Designing a minibinder against an XRE family transcriptional regulator

The target was a transcriptional regulator of the XRE family from Gammaproteobacteria, possibly a single domain of the full protein. The site was largely helical and rich in charged side chains, with one short loop running along it. The binder was a helical miniprotein of 92 residues.

Target sequence: MIRFRLKELIVEKEFREQRKITLLEIAEKTGVNRSSLSKMQNPANRHSTTTQAIDSLCRYFRCQVGDLMVYIDDDQIELFNERDDE

Starting binder sequence: SNDHELDAALAGLSERELRRVFSERTRRLARREPEMARKLRAMMRESGDAGDAADMARDVQVEGERRKDPEVRRTMREIAAAVRQIAIRLAQ

A model of the two together, with the target as the first chain:
């Protein structure tokens, strides 16, 4: 599945700019729906998005696609996320 | 802190009662910040699970701290608390 590194990018940008960043701000500056941003932060969500949204986020965070998203094998996701959900 | 007191004041309310608090506070907010009130209502409609609501509560809290109008700051803090409590109910 695709895991978005949105939380990590937010934390990095907050540290660099010494301020808190909200999903509302990201949505307003990128045009990406805020609900979509919220769902991207949960690896268990198989959230669908567009290349236009990926382009806008990479531009906002000044990062590459590989900094924003990674592919993780579904077996590894289950191992990482939940000891008790098996 | 004020957030702890707000959380405690709302802890006994049901999800339905908390949604009424949310609605009343956003109507109050609309008198000074009508665009923000519309955004918050839309965000609440789109917050279908506990994670969505928790993310919204954080957004509202941070955005409220940025407002210069004390009435707006207080109202947004109250809205964030209501949303935070809704997130707790959704997680149960």
């Amino acid at each position: 599945m695709i895991r978005f590194r949105l939380k990590e990018l937010i934390v990095e940008k907050e540290f660099r700019e010494q301020r808190k960043i909200t999903l509302l701000e990201i949505a307003e500056k990128t045009g990406v729906n805020r609900s979509s941003l919220s769902k991207m932060q949960n690896p268990a969500n198989r959230h669908s998005t567009t290349t236009q949204a990926i382009d806008s986020l990479c531009r906002y965070f000044r990062c590459q696609v590989g900094d924003l998203m990674v592919y993780i094998d579904d077996d590894q996701i289950e191992l990482f996320n939940e000891r008790d959900d098996e | 802190s004020n957030d702890h007191e707000l959380d405690a004041a709302l802890a006994g309310l049901s999800e339905r009662e908390l949604r009424r608090v949310f609605s009343e506070r956003t109507r109050r907010l609309a008198r000074r910040e009508p665009e923000m009130a519309r955004k918050l209502r839309a965000m609440m409609r789109e917050s279908g699970d506990a994670g969505d609501a928790a993310d919204m509560a954080r957004d509202v809290q941070v955005e409220g701290e940025r407002r210069k109008d004390p009435e707006v700051r207080r109202t947004m803090r109250e809205i964030a608390a209501a949303v935070r409590q809704i997130a707790i109910r959704l997680a149960q």

At the outset, the binder's fourth helix lay along the target's Arg19 to Glu25 stretch and reached Glu14, Arg34, Ser38, Lys39 and Gln41. Its third helix met the target's Glu28 and Arg34. Each trial mutated the best design so far, which we will call the template. All structures and binding outcomes here were computed, and none was measured.

Trial 1. We begin in the binder's fourth helix, with glutamate 63 to aspartate. Glu63 hydrogen-bonded to the target's Thr22 and rested against it. The modelled interface deteriorated sharply, and the template was kept. The variant could not be placed on the target with any confidence. Aspartate has the same charge but is a methylene group shorter, so reach probably mattered here.

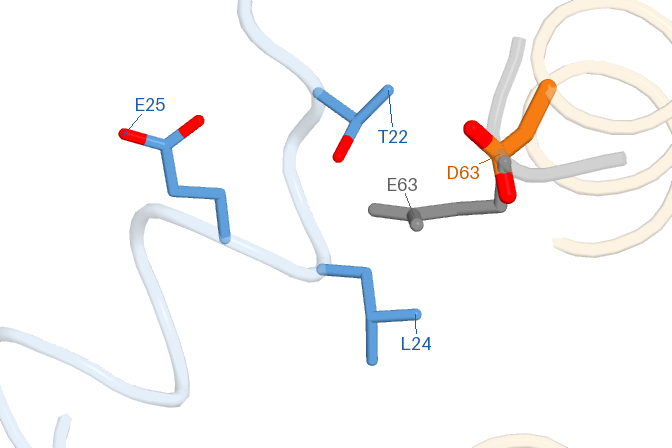
Glutamate 63 to aspartate near the target's Thr22, Leu24 and Glu25, with the old side chain in gray, the new one in orange and target residues in blue. These views use one predicted model apiece and draw its polar contacts as dashes; the text follows the consensus of the predictions, so the two can differ.

Trial 2. Aspartate 49 to alanine came together with arginine 58 to asparagine. Asp49, in a binder loop, only grazed the target's Lys39. Arg58, in the fourth helix, formed a salt bridge with the target's Glu14 and a hydrogen bond to its Ile21 backbone. Computed binding went down steeply, and the pair was dropped. No reliable pose emerged. Asparagine lacks arginine's length and charge, which makes position 58 the likelier cause, though the mutations were not tested separately.

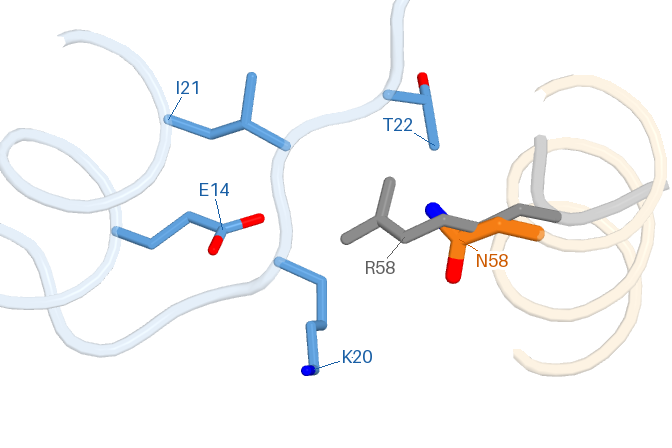
Arginine 58 to asparagine, with the target's Glu14, Lys20, Ile21 and Thr22.

Trial 3. In the binder's third helix, the mutation was glutamate 46 to aspartate. Glu46 had only glancing contact with the target's Asn33 and Ser35. This was predicted to be neutral, so the template stood. Asp46 brushed the same residues and Arg34 as well. At the rim of the interface, a shorter acid apparently served as well as a longer one.

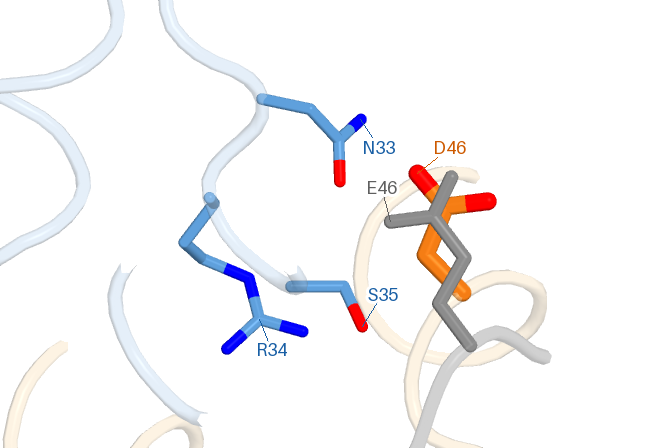
Glutamate 46 to aspartate, beside the target's Asn33, Arg34 and Ser35.

Trial 4. Next came valine 21 to leucine, in the binder's second helix, where Val21 had no lasting contact with the target. The variant ranked better and became the template. Leu21 made no such contact either, so the interface offered no explanation. Leucine suits a helix better than beta-branched valine does, and it may have steadied the binder's own fold.

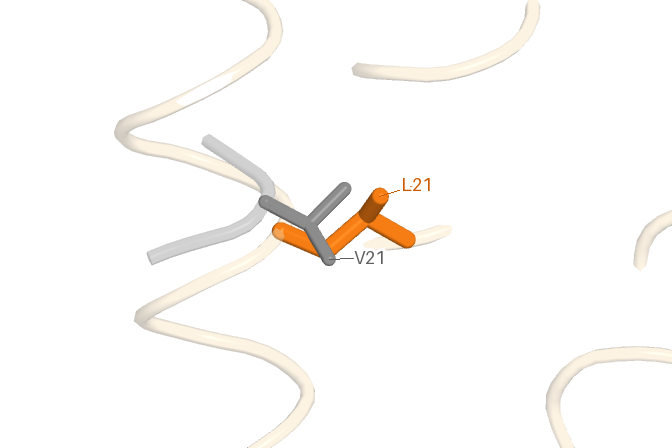
Valine 21 to leucine, with no target residue near enough to be drawn.

Trial 5. This trial combined lysine 39 to methionine with arginine 58 to tyrosine. From the third helix, the binder's Lys39 formed a salt bridge with the target's Glu28, while Arg58 held the target's Glu14 and Ile21 backbone. The combination was predicted to be strongly deleterious and was discarded. The binder's placement became uncertain. Each mutation removed a positive charge facing a target glutamate, and either or both could have been responsible.

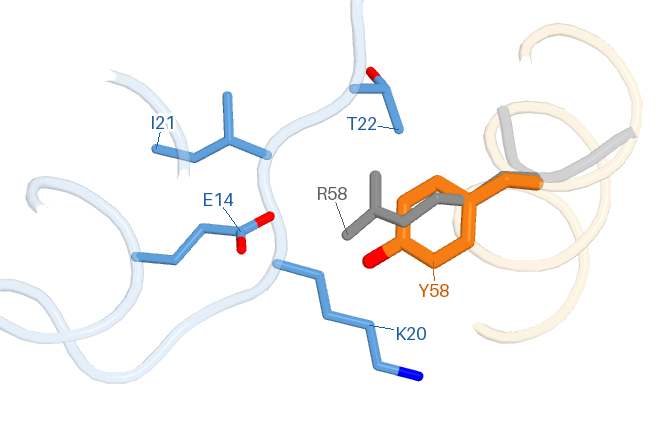
Arginine 58 to tyrosine, with the variant laid onto the earlier design's pose beside the target's Glu14, Lys20, Ile21 and Thr22.

Trial 6. Glutamate 63 to aspartate returned, now on the template carrying Leu21. Here Glu63 hydrogen-bonded to the target's Thr22 and lay against both Thr22 and Leu24. The variant ranked far worse and was set aside. Once more there was no dependable pose, which strengthened the inference that a negative charge alone was not enough at this position.

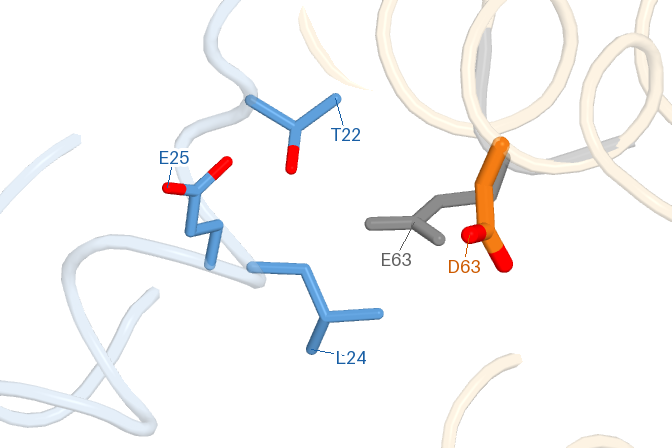
Glutamate 63 to aspartate, superposed on the earlier design's pose, with the target's Thr22, Leu24 and Glu25.

Trial 7. In the loop between the binder's third and fourth helices, serine 47 to valine was paired with glycine 48 to glutamate. Neither original residue touched the target consistently. Computed binding went up, and both mutations entered the template. Val47 still had no regular partner, but Glu48 formed a salt bridge with the target's Lys39. That new charge pair was the plausible source of the gain, although an effect of valine on the loop could not be excluded.

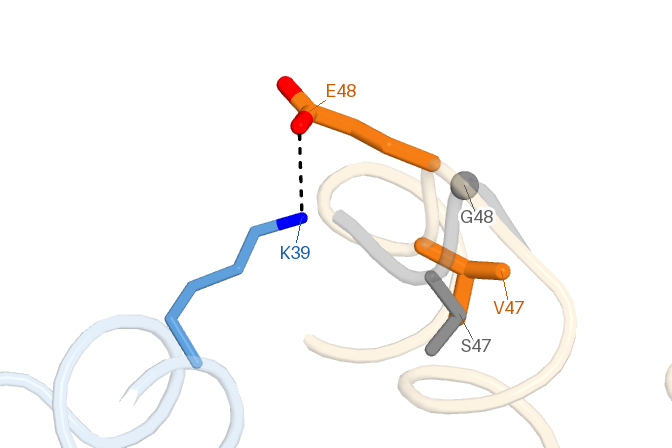
Glycine 48 to glutamate and serine 47 to valine, with the target's Lys39.

Trial 8. Back in the fourth helix, the mutation was glutamate 65 to glutamine. The binder's Glu65 had a salt bridge with the target's Lys20. The modelled interface deteriorated, and glutamate stayed. Gln65 kept no persistent contact with the target. Because glutamine is nearly the same size and shape, the missing charge was the most likely reason.

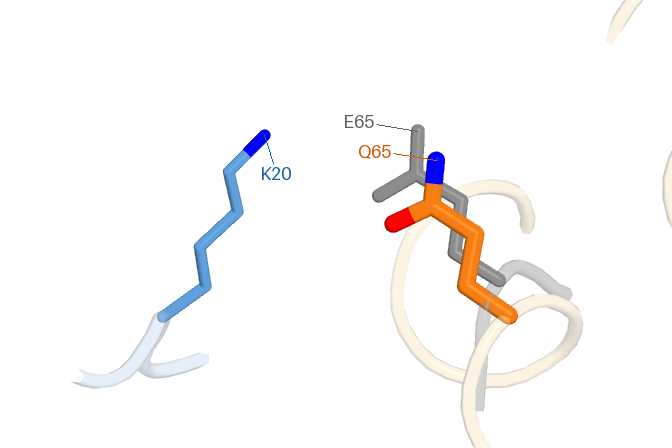
Glutamate 65 to glutamine, next to the target's Lys20.

Trial 9. Aspartate 55 to phenylalanine and methionine 56 to glutamate altered neighbors in the fourth helix. Asp55 sat against the target's Leu23 and Ser38, hydrogen-bonded to Ser38 and Gln41, and had a backbone hydrogen bond with Arg34. Met56 barely reached the target's Arg34. This variant ranked much worse, leaving the template unchanged. Phe55 leaned on the target's Ile10 and Leu23, while Glu56 gained a salt bridge with its Arg34 and a hydrogen bond to its Ser38. Elsewhere, the binder's Asp52 paired with the target's Lys7, and Glu48 lost the target's Lys39. The new contacts seemingly could not replace the hydrogen bonds of Asp55, though neither mutation was tried alone.

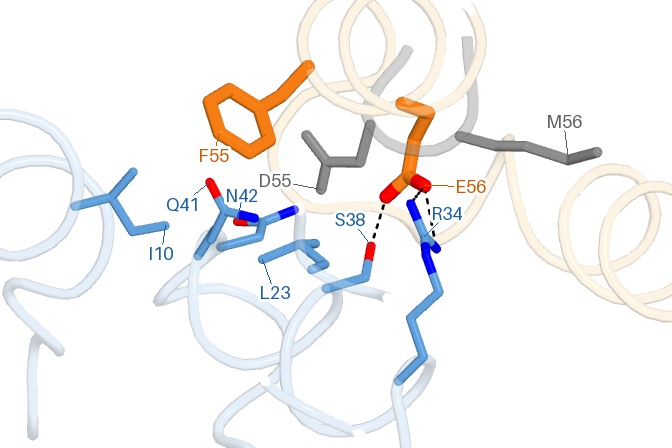
Aspartate 55 to phenylalanine and methionine 56 to glutamate, among the target's Ile10, Leu23, Arg34, Ser38, Gln41 and Asn42.

Trial 10. The third helix was revisited with glutamate 46 to serine. The binder's Glu46 still only skimmed the target's Asn33 and Ser35. Computed binding fell a long way, and the mutation was not kept. The binder shifted on the target, and Ser46 had no stable contact. Such faint original contacts hardly explained the loss. Since aspartate had been tolerated, a negative charge near the target's Arg34 may have helped orient the binder.

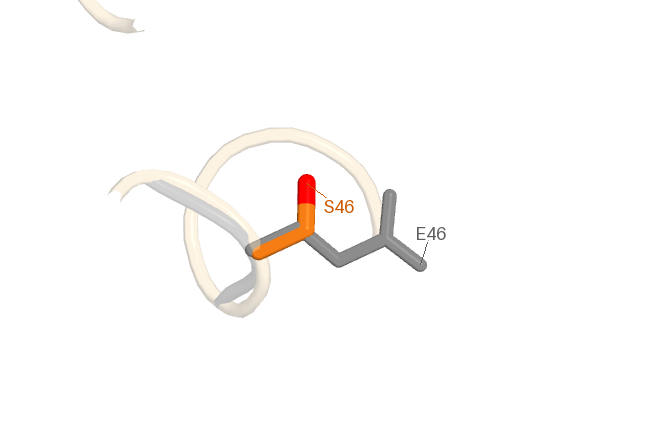
Glutamate 46 to serine, with the old binder laid onto the new pose and no target residue close enough to show.

Trial 11. Leucine 40 to isoleucine changed a residue of the binder's third helix that had no regular contact with the target. The mutation was predicted to be beneficial, and it joined the template. Ile40 likewise stayed clear of the target, so contacts did not account for the result. Its different branching may have adjusted the binder's internal packing next to its own Lys39.

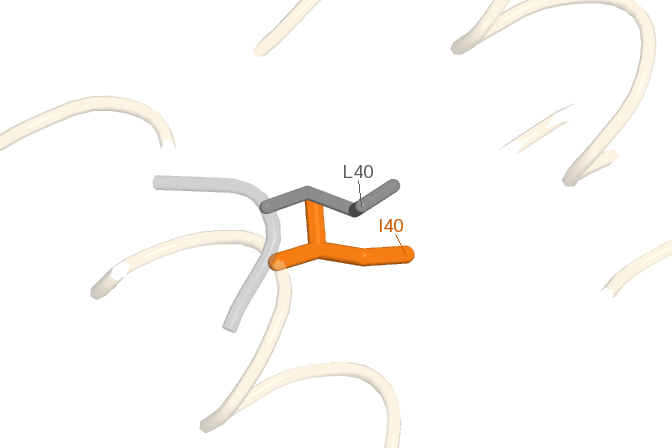
Leucine 40 to isoleucine, with no target residue within drawing range.

Trial 12. Aspartate 59 to glutamate was made alongside valine 62 to leucine, both in the fourth helix. Asp59 nestled against the target's Thr22 and Leu23 and hydrogen-bonded to the backbone of its Leu23 and Leu24. Val62 rested on the target's Lys20 and Thr22. The modelled interface deteriorated severely, and neither mutation was retained. No trustworthy pose was found. Both side chains had grown by a carbon, perhaps too much for a close fit, but their effects could not be separated.

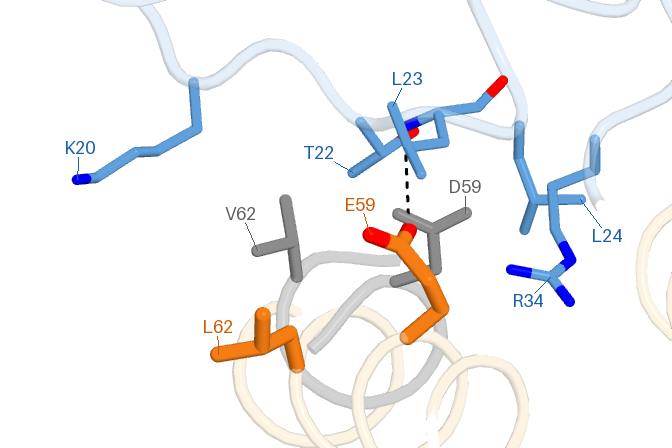
Aspartate 59 to glutamate and valine 62 to leucine, with the target's Lys20, Thr22, Leu23, Leu24 and Arg34.

Trial 13. Here the mutation was lysine 39 to asparagine. The binder's Lys39 lay across the target's Leu24 and formed a salt bridge with its Glu28. It was predicted to be highly deleterious, so lysine remained. The variant had no well-defined position on the target. Asparagine is short and uncharged, and presumably supplied neither interaction. Methionine, in trial 5, had also lacked the charge.

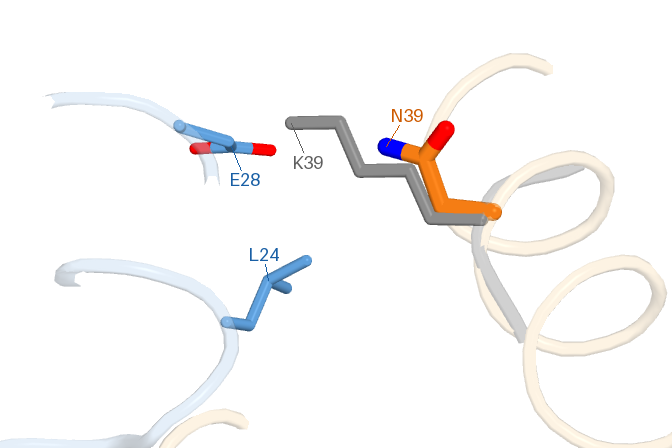
Lysine 39 to asparagine, overlaid on the earlier design's pose, with the target's Leu24 and Glu28.

Trial 14. Further along the fourth helix, glutamate 65 to tyrosine accompanied arginine 66 to serine. Glu65 paired with the target's Lys20. Arg66 hydrogen-bonded to the backbone of that lysine, but also sat near the like charge of the target's Arg19. The pair ranked worse and was left behind. Neither new residue held a contact with the target. Removing the charge at position 65 had already been costly in trial 8, so the part played by Ser66 remained unclear.

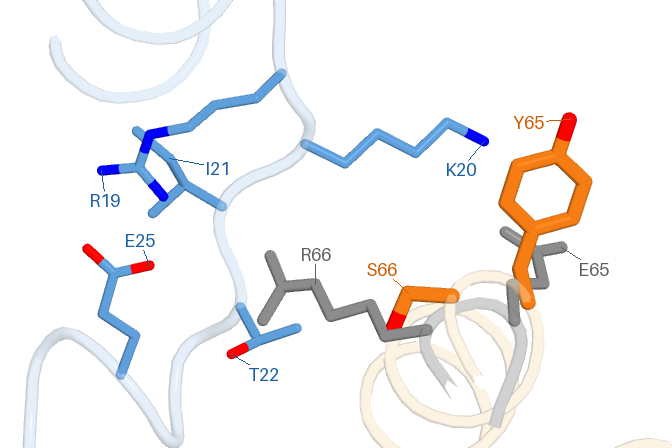
Arginine 66 to serine and glutamate 65 to tyrosine, with the target's Arg19, Lys20, Ile21, Thr22 and Glu25.

Trial 15. Glutamate 63 to histidine was joined by glutamate 65 to lysine. The binder's Glu63 hydrogen-bonded to the target's Thr22 and touched its Leu24, and Glu65 bridged to the target's Lys20. Computed binding went down drastically, and the template held. The variant could not be positioned reliably. Histidine probably could not reproduce glutamate's fit, and Lys65 would have faced another positive charge. Either might have contributed.

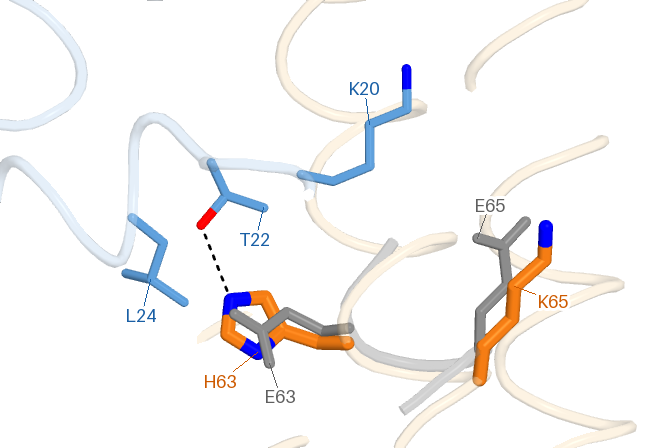
Glutamate 63 to histidine and glutamate 65 to lysine, with the target's Lys20, Thr22 and Leu24.

Trial 16. The mutation was aspartate 59 to asparagine. The binder's Asp59 lay against the target's Thr22 and Leu23 and hydrogen-bonded to the Leu23 and Leu24 backbone. The variant ranked far below the template and was not adopted. It yielded no convincing pose. Backbone NH groups at the start of a helix are well matched by a carboxylate, and asparagine replaces one accepting oxygen with a donor. Read with trial 12, this suggested a need for aspartate's charge, and possibly its length too.

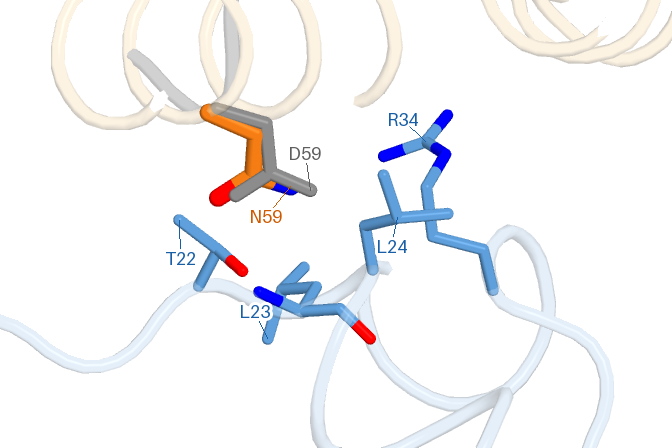
Aspartate 59 to asparagine, laid onto the earlier design's pose, with the target's Thr22, Leu23, Leu24 and Arg34.

The best design overall was the template from trial 11. It carried valine 21 to leucine, leucine 40 to isoleucine, serine 47 to valine and glycine 48 to glutamate. It ranked far better than the start, and its interface was predicted with confidence.

Final binder sequence: SNDHELDAALAGLSERELRRLFSERTRRLARREPEMARKIRAMMREVEDAGDAADMARDVQVEGERRKDPEVRRTMREIAAAVRQIAIRLAQ

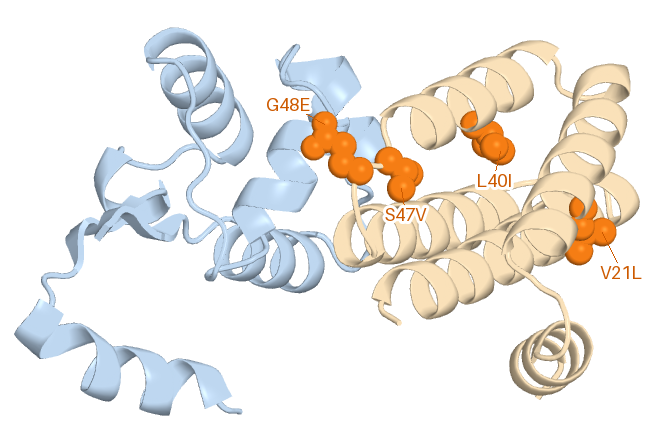
The whole final complex, with the target in pale blue, the binder in pale orange and side chains that differ from the start as orange spheres.

So what did this target want from a binder? Above all, the predictions favored a precise polar fit around the target's Thr22, Leu23 and Leu24, with aspartate at binder position 59 for the backbone and glutamate at 63 for the threonine. They also favored complementary charges, with binder Lys39 facing the target's Glu28, binder Glu65 facing its Lys20, and an acid of either length at binder position 46.

The evidence was less direct for binder Arg58 against the target's Glu14, Asp55 against its Ser38 and Gln41, Glu48 against its Lys39, and compact Val62 against its loop, since these changed only in pairs. The binder's Met43 and Asp52 also contacted the target but were never varied.

The predictions argued against neutralizing those charges or shortening Glu63 and, more tentatively, against adding bulk at binder positions 55, 59 and 62. They favored leaving the established contacts intact and looking for gains in a nearby loop or in modest hydrophobic changes away from the interface.